User: Which surface of the target does this minibinder cover? The target is a beta-lactamase hydrolase-like protein phosphatase-like domain-containing protein from Pseudomonadota, possibly just one domain of it.

Target sequence: MQNILYLCILITIIPYERRSMQLYWLSDNIGVCDQISPEDVLELSSCGVKSIICNRPDRESGPDQPDADSIGQASKKLGIEFAFHPVESNFQTEQDASEMAKYLCKLPKPIIAYCRSGGRSTALIGLAEQLQFINLQELE

Starting binder: SQEEEIARLLAEVLALFEELDQQGELPPKPAQQMFVAFLQTDNKEDKIELLKAIKWLAERRIAKIRQ

The two are predicted to dock like this:
């Protein structure tokens, strides 16, 4: 209860001048973000991103959610590799983590993985490391 | 229920943050950013996903300190 209040100081440390995209770097070469638009791919390209992984199933949040294919086509236009590896929000299996590990090892770095909030992509990467399919530091 | 899972995950995250604080450490930068996102969203599935991610990041930092 008071732990949340004491940790609210964390909010004052984080800069709040934000674009719509919420990008979280887990290492120098692997990051995650919330849902992106085709226009956001241009921004990721300018940051030097070489690959994008979509962990979000199409039509999860209705018709306004950009299709993975639209992100993939924007990526291809900018020379960014694109992988579609959708996983369920609260149901991620060892097989899901094994497939994610293959993309994380194979795709050119830096890699950005996205879902609705970035949380699912992070948890999936975490599961892959916990199962020893990857070492996040060695992917750098 | 989702509310029960959120409460359990939040309690775990706060305990991990307290452990880091006792070591003189802040949570990892991505965990701090995701905690702000957790506070701002009304989507319960996102809350659960973000808390699981924060938990893993905090646990990973604690393990690294203890090496």
């Amino acid at each position: 209860m008071q732990n949340i209040l004491y940790l609210c100081i964390l909010i004052t440390i984080i800069p709040y001048e934000r674009r719509s995209m919420q990008l979280y770097w887990l290492s120098d070469n692997i990051g995650v973000c919330d849902q992106i638009s085709p226009e956001d791919v241009l921004e990721l390209s300018s940051c030097g991103v070489k690959s994008i992984i979509c962990n979000r199933p199409d039509r999860e949040s209705g018709p306004d959610q950009p299709d993975a294919d639209s992100i993939g086509q924007a990526s291809k236009k900018l020379g960014i590799e694109f992988a579609f590896h959708p996983v369920e929000s609260n149901f991620q299996t060892e097989q899901d983590a094994s497939e994610m590990a293959k993309y994380l090892c194979k795709l050119p770095k830096p890699i950005i993985a996205y879902c609705r909030s970035g949380g699912r992509s992070t948890a999936l990467i975490g599961l892959a490391e916990q199962l020893q399919f990857i070492n996040l530091q060695e992917l750098e | 229920s989702q509310e029960e899972e959120i409460a359990r995950l939040l309690a775990e995250v706060l305990a991990l943050f307290e452990e880091l604080d006792q070591q003189g450490e802040l949570p990892p930068k991505p965990a701090q950013q995701m905690f702000v996102a957790f506070l701002q969203t009304d989507n319960k599935e996102d809350k659960i996903e973000l808390l699981k991610a924060i938990k893993w990041l905090a646990e990973r930092r604690i393990a690294k300190i203890r090496q």

Model: The 67-residue binder lays its third helix across the target's S89 and R116 loops and along the helix running from G119 to Q130. Its second helix reaches target Y24 and L26, and its first two helices also meet the target's N-terminal stretch. All structures and binding effects described here are inferred by computation, not observed.

User: What does E49→Y do in the binder's third helix?

Model: It is predicted to destabilize the complex. The glutamate forms a salt bridge with target R120 and hydrogen bonds to S89 and S117. Tyrosine bonds instead to the backbone of target E88 and F91 and reaches Q92 and A123, which apparently does not make up for fitting a bulky ring here. The starting design is retained.

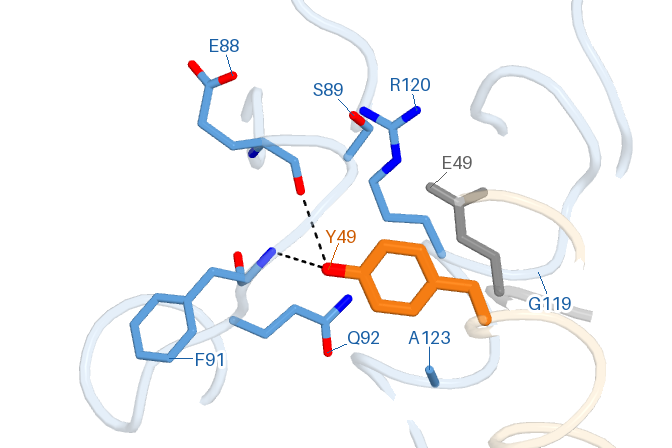
Binder edit E49→Y, with the old side chain gray, the new one orange and target residues, including E88, S89, F91 and R120, blue. Only one of the repeated predictions is pictured each time, with dashes for its possible hydrogen bonds; the text goes by what most predictions agree on, which may be fewer bonds.

User: And E18→Y, in the first helix?

Model: Predicted binding is improved. The glutamate only grazes target N3, whereas tyrosine rests against I4, plausibly because its ring offers a better surface to a nonpolar side chain. This variant becomes the best design so far.

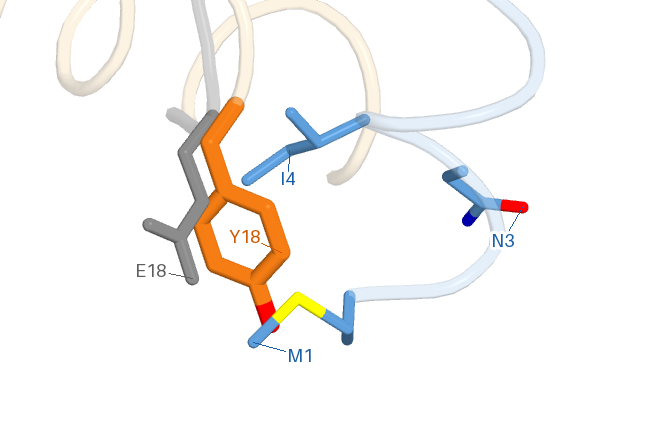
Binder edit E18→Y beside target M1, N3 and I4.

User: What about M34→F/R60→L, in the second and third helices?

Model: The pair brings a large predicted loss and is dropped. Flexible M34 lies against target Y24 and T122; phenylalanine keeps T122 but leaves Y24 for G118 and G119. Leucine at 60 gives up arginine's salt bridge to target E129 and its contact with L136. Either edit could be responsible.

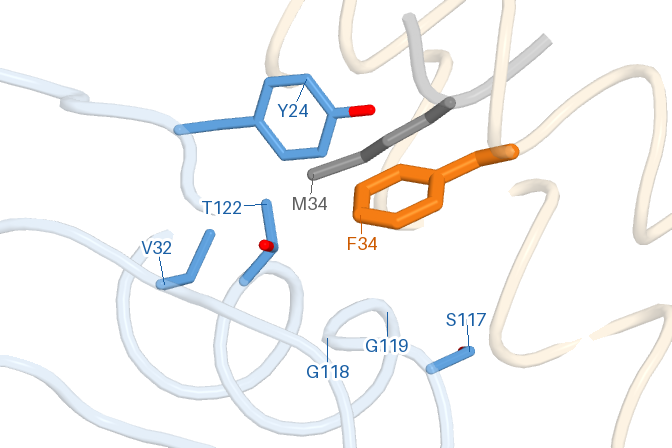
Binder edit M34→F among target Y24, G118, G119 and T122.

User: How does L14→Y/M34→A fare?

Model: Predicted binding is weaker, so neither edit is kept. In the first helix, tyrosine reaches target N3, where L14 has no stable partner in the best design so far. Alanine at 34 still touches target Y24 but no longer reaches T122. That lost packing may be the cost, though the edits are not tested separately.

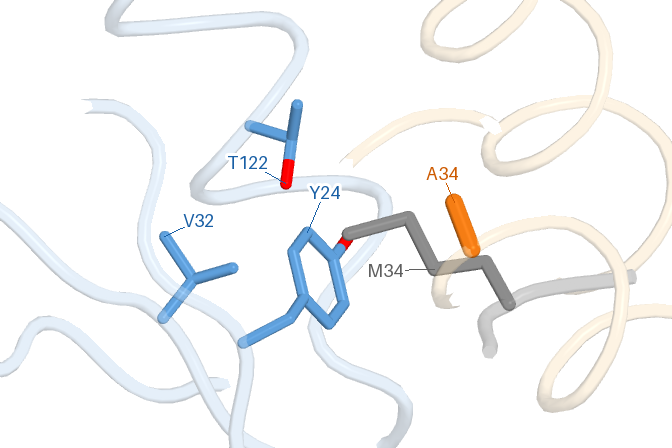
Binder edit M34→A with target Y24, V32 and T122.

User: What happens with F35→Y/V36→A in the second helix?

Model: Predicted binding is essentially unchanged. Either ring at 35 lies against target I11, while shortening V36 removes its own contact with I11. That contact seems to matter little, unless the two edits offset each other. The best design so far stays as it is.

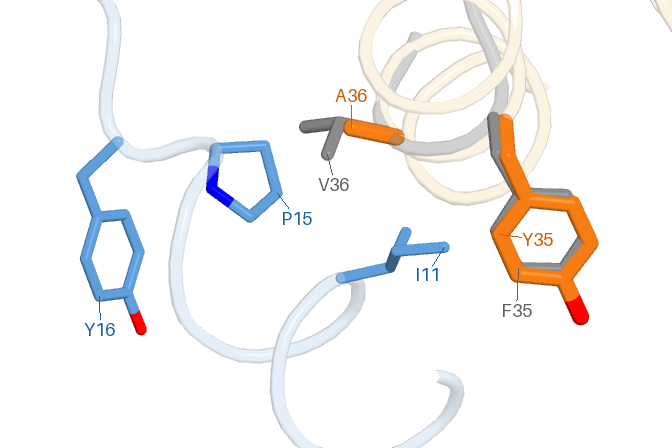
Binder edits F35→Y/V36→A near target I11, P15 and Y16.

User: And L50→F, in the third helix?

Model: There is no clear predicted gain or loss. Leucine touches target S117, and phenylalanine extends to G119 as well, but binder A53 loses its own contact with G119. The ring may simply redistribute the packing, and this variant is not carried forward.

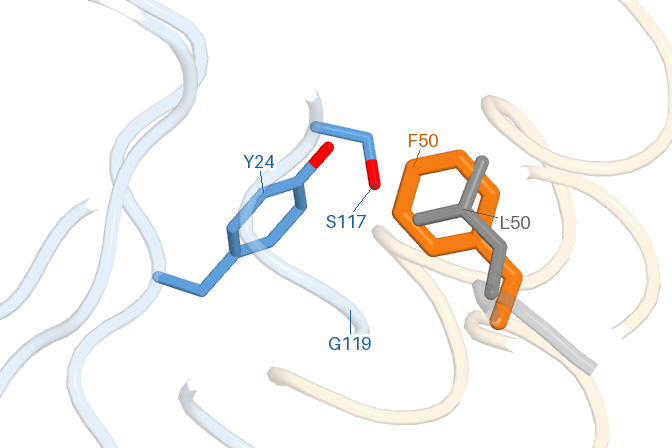
Binder edit L50→F facing target Y24, S117 and G119.

User: What does W56→S/K64→Q do, farther along that helix?

Model: It is predicted to destabilize the complex severely, and is discarded. Tryptophan spreads over target T122, G126 and Q130, while serine only skims the first two. K64 has just a marginal contact with target Q137 to lose. Removing the broad ring, which suits the exposed helix surface at a glycine, is the likelier cause, although the pair cannot establish that.

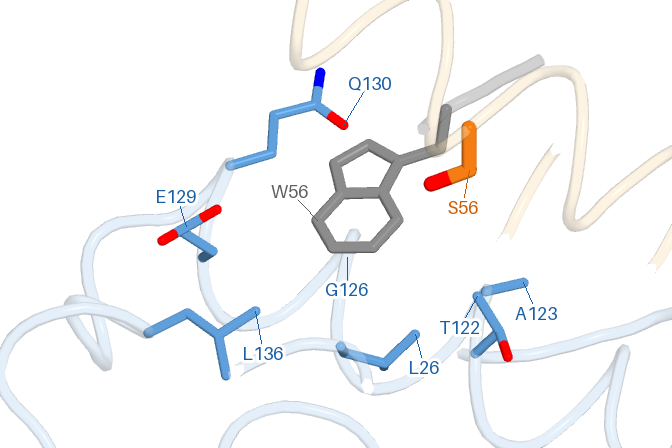
Binder edit W56→S with target T122, G126, E129 and Q130.

User: How about N43→E/E49→N?

Model: This gives a predicted gain, and both edits join the best design so far. In the loop before the third helix, E43 settles against positively charged target R116, which asparagine hardly reaches. N49 gives up glutamate's salt bridges to target R116 and R120 but hydrogen bonds to S89, including its backbone. Binder E45 also moves from R116 to S89 and N90. A short, neutral amide may suit that target loop, but the credit belongs to the pair.

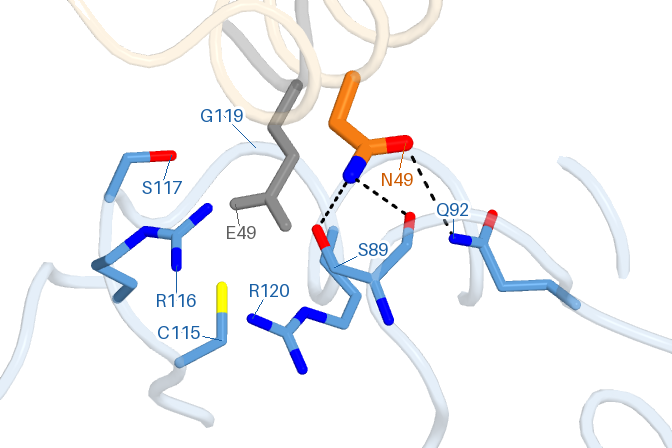
Binder edit E49→N among target S89, R116, G119 and R120.

User: What comes of F17→D/E43→S?

Model: Predicted binding is much weaker, and the variant is set aside. Serine replaces glutamate's packing against target R116 with a hydrogen bond, and the binder shifts on the target. F17, in the first helix, only brushes target L7, and aspartate finds no lasting partner. Losing the charge at 43 or disturbing the first helix might explain the result.

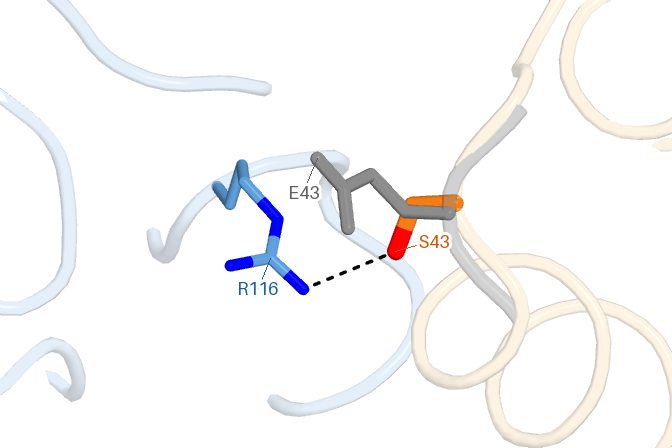
Binder edit E43→S next to target R116.

User: And the binder loop edits L26→R/E43→K?

Model: Predicted binding is reduced, so both are left behind. Neither residue at binder position 26 holds a contact with the target. Lysine at 43 still lies against target R116, but it puts like charges together, a plausible penalty that this pair does not isolate.

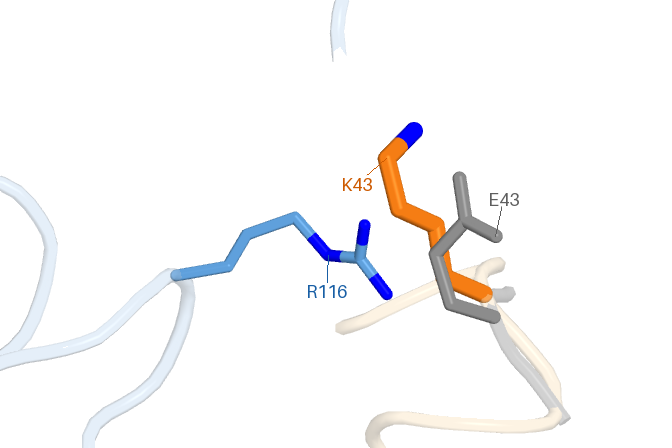
Binder edit E43→K next to target R116.

User: What about F17→K/L50→F?

Model: Together they are predicted to stabilize the complex, and both are carried forward. Lysine at 17 loses the faint touch on target L7, while F50 spans S117 and G119, where leucine now meets only G119. L50→F alone makes little difference in the earlier design, so the gain could come from K17, from the ring's changed surroundings, or from both. The contacts do not settle it.

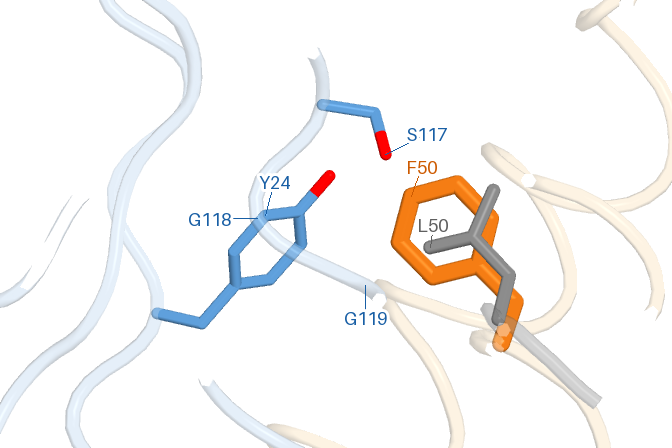
Binder edit L50→F with target Y24, S117, G118 and G119.

User: How does E43→W/W56→N turn out?

Model: It is a large predicted loss, with no reliable placement of the binder, and is rejected. In the best design so far, E43 meets target R116, while W56 covers L26, T122, I125, G126, E129, Q130 and L136 and hydrogen bonds to E129. Asparagine presumably cannot fill that space, though added bulk at 43 may also hurt.

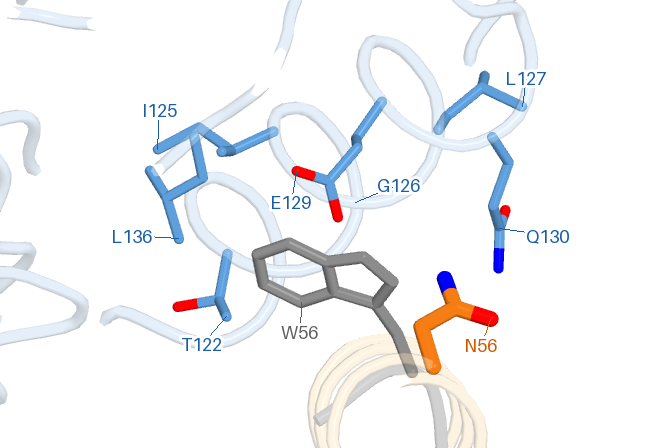
Binder edit W56→N, laid onto the earlier design's pose, with target T122, I125, G126 and E129.

User: What does D46→Q do, early in the third helix?

Model: Predicted binding is sharply reduced, so D46 stays. Aspartate forms a salt bridge with target R116 and sits against S117. The longer, neutral glutamine hydrogen bonds to S117 but loses the bridge, and binder E45 lets go of target S89. Binder E43 picks up a bridge to R116 without rescuing the variant, suggesting that the exact placement of the negative charge matters.

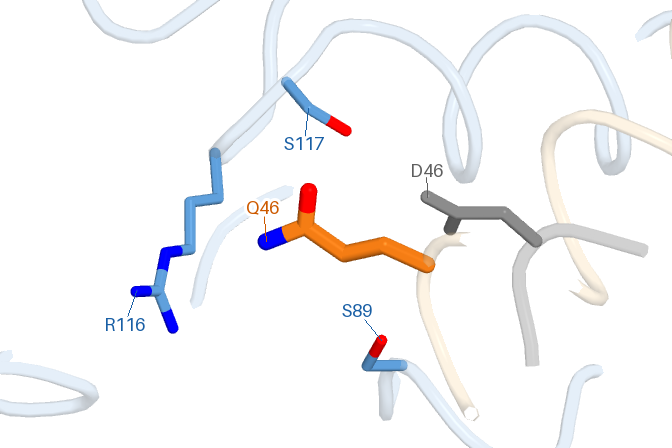
Binder edit D46→Q among target S89, R116 and S117.

User: And A53→S/R60→Y, in the same helix?

Model: This variant is predicted to destabilize the complex greatly and is not kept. Serine retains alanine's contact with target T122 and adds hydrogen bonds to the backbone of G119 and A123. Tyrosine touches target E129 and Q137 but lacks arginine's salt bridge and its contact with L136. Binder W56 also loses target L26 and I125. The missing bridge would fit both variants that replace R60, though each carries another edit.

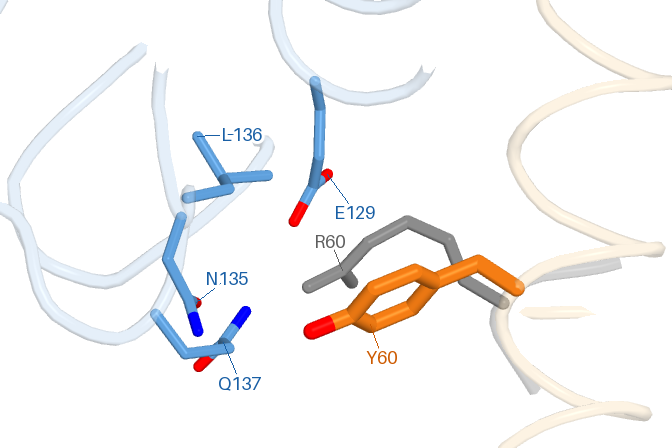
Binder edit R60→Y near target E129, L136 and Q137.

User: What about L57→M, also in the third helix?

Model: Predicted binding stays about the same. Leucine rests on target L26, while methionine makes only glancing contact with L26 and T122. The position seems to accept either nonpolar chain, and leucine is retained.

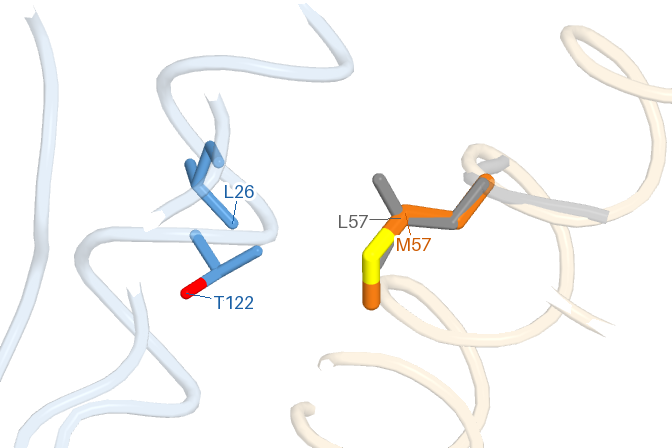
Binder edit L57→M beside target L26 and T122.

User: How does P30→V/E45→Q compare?

Model: It leaves predicted binding effectively unchanged, and neither edit is adopted. In the second helix, valine meets target Y24 where proline meets L26. Glutamine at 45 keeps glutamate's packing against target S89 and N90 and hydrogen bonds to the S89 backbone, so a polar side chain may suffice there without a charge.

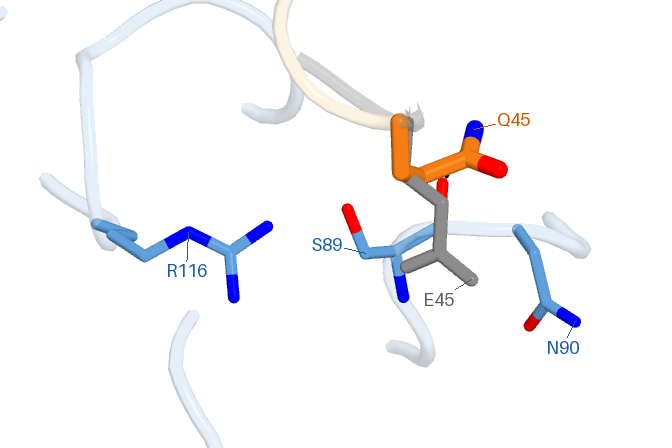
Binder edit E45→Q with target S89, N90 and R116.

User: What happens with M34→F/D46→L?

Model: Predicted binding is far weaker, and no dependable bound arrangement emerges, so the variant is dropped. M34 normally lies against target Y24 and T122, and D46 pairs with R116, which leucine cannot do. The result agrees with D46→Q, but phenylalanine at 34 also appears in an earlier large predicted loss and may contribute.

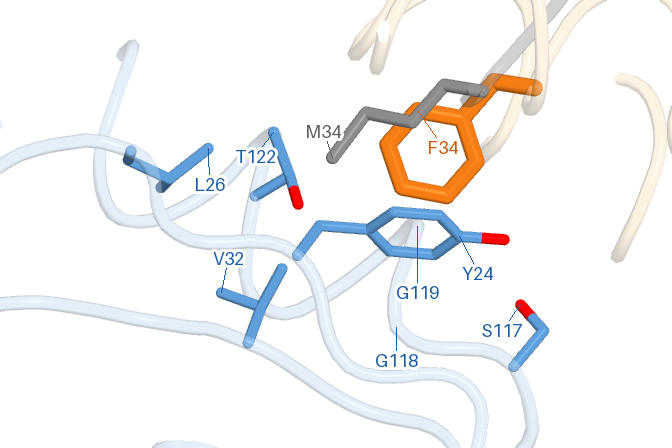
Binder edit M34→F with target Y24, L26, G118 and T122.

User: Which design is best overall?

Model: The one carrying F17→K/E18→Y/N43→E/E49→N/L50→F. Its predicted binding is much stronger than that of the starting design, and its interface is modelled with confidence.

Final binder: SQEEEIARLLAEVLALKYELDQQGELPPKPAQQMFVAFLQTDEKEDKINFLKAIKWLAERRIAKIRQ

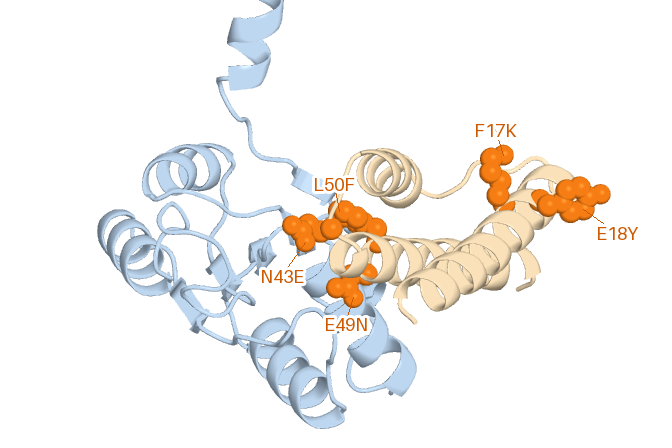
The whole final complex, with the target pale blue, the binder pale orange and side chains that differ from the start as orange spheres.

User: What does this target want from a binder?

Model: The predictions favor a helix with an acidic start, a broad aromatic near the middle and a basic residue beyond it. On the binder, that means D46 paired with target R116, W56 spread over the surface around target G126, and R60 paired with target E129. The case for D46 is the most direct, since the others rest on paired edits. Flexible M34 supports this from the second helix by spanning target Y24 and T122.

They also favor E43 beside target R116 together with a compact hydrogen-bonding N49 at target S89, and F50 in combination with K17. Y18 gives a predicted gain too, although it is not among the final contacts. Binder positions 30, 35, 36, 45 and 57 appear to tolerate the modest edits tried.

The predictions argue against removing the charge at 46 or placing tyrosine at 49. With less certainty about each individual edit, they also disfavor shrinking W56, giving up the salt bridge at 60, replacing M34 with alanine or phenylalanine, and putting a positive charge at 43 next to target R116.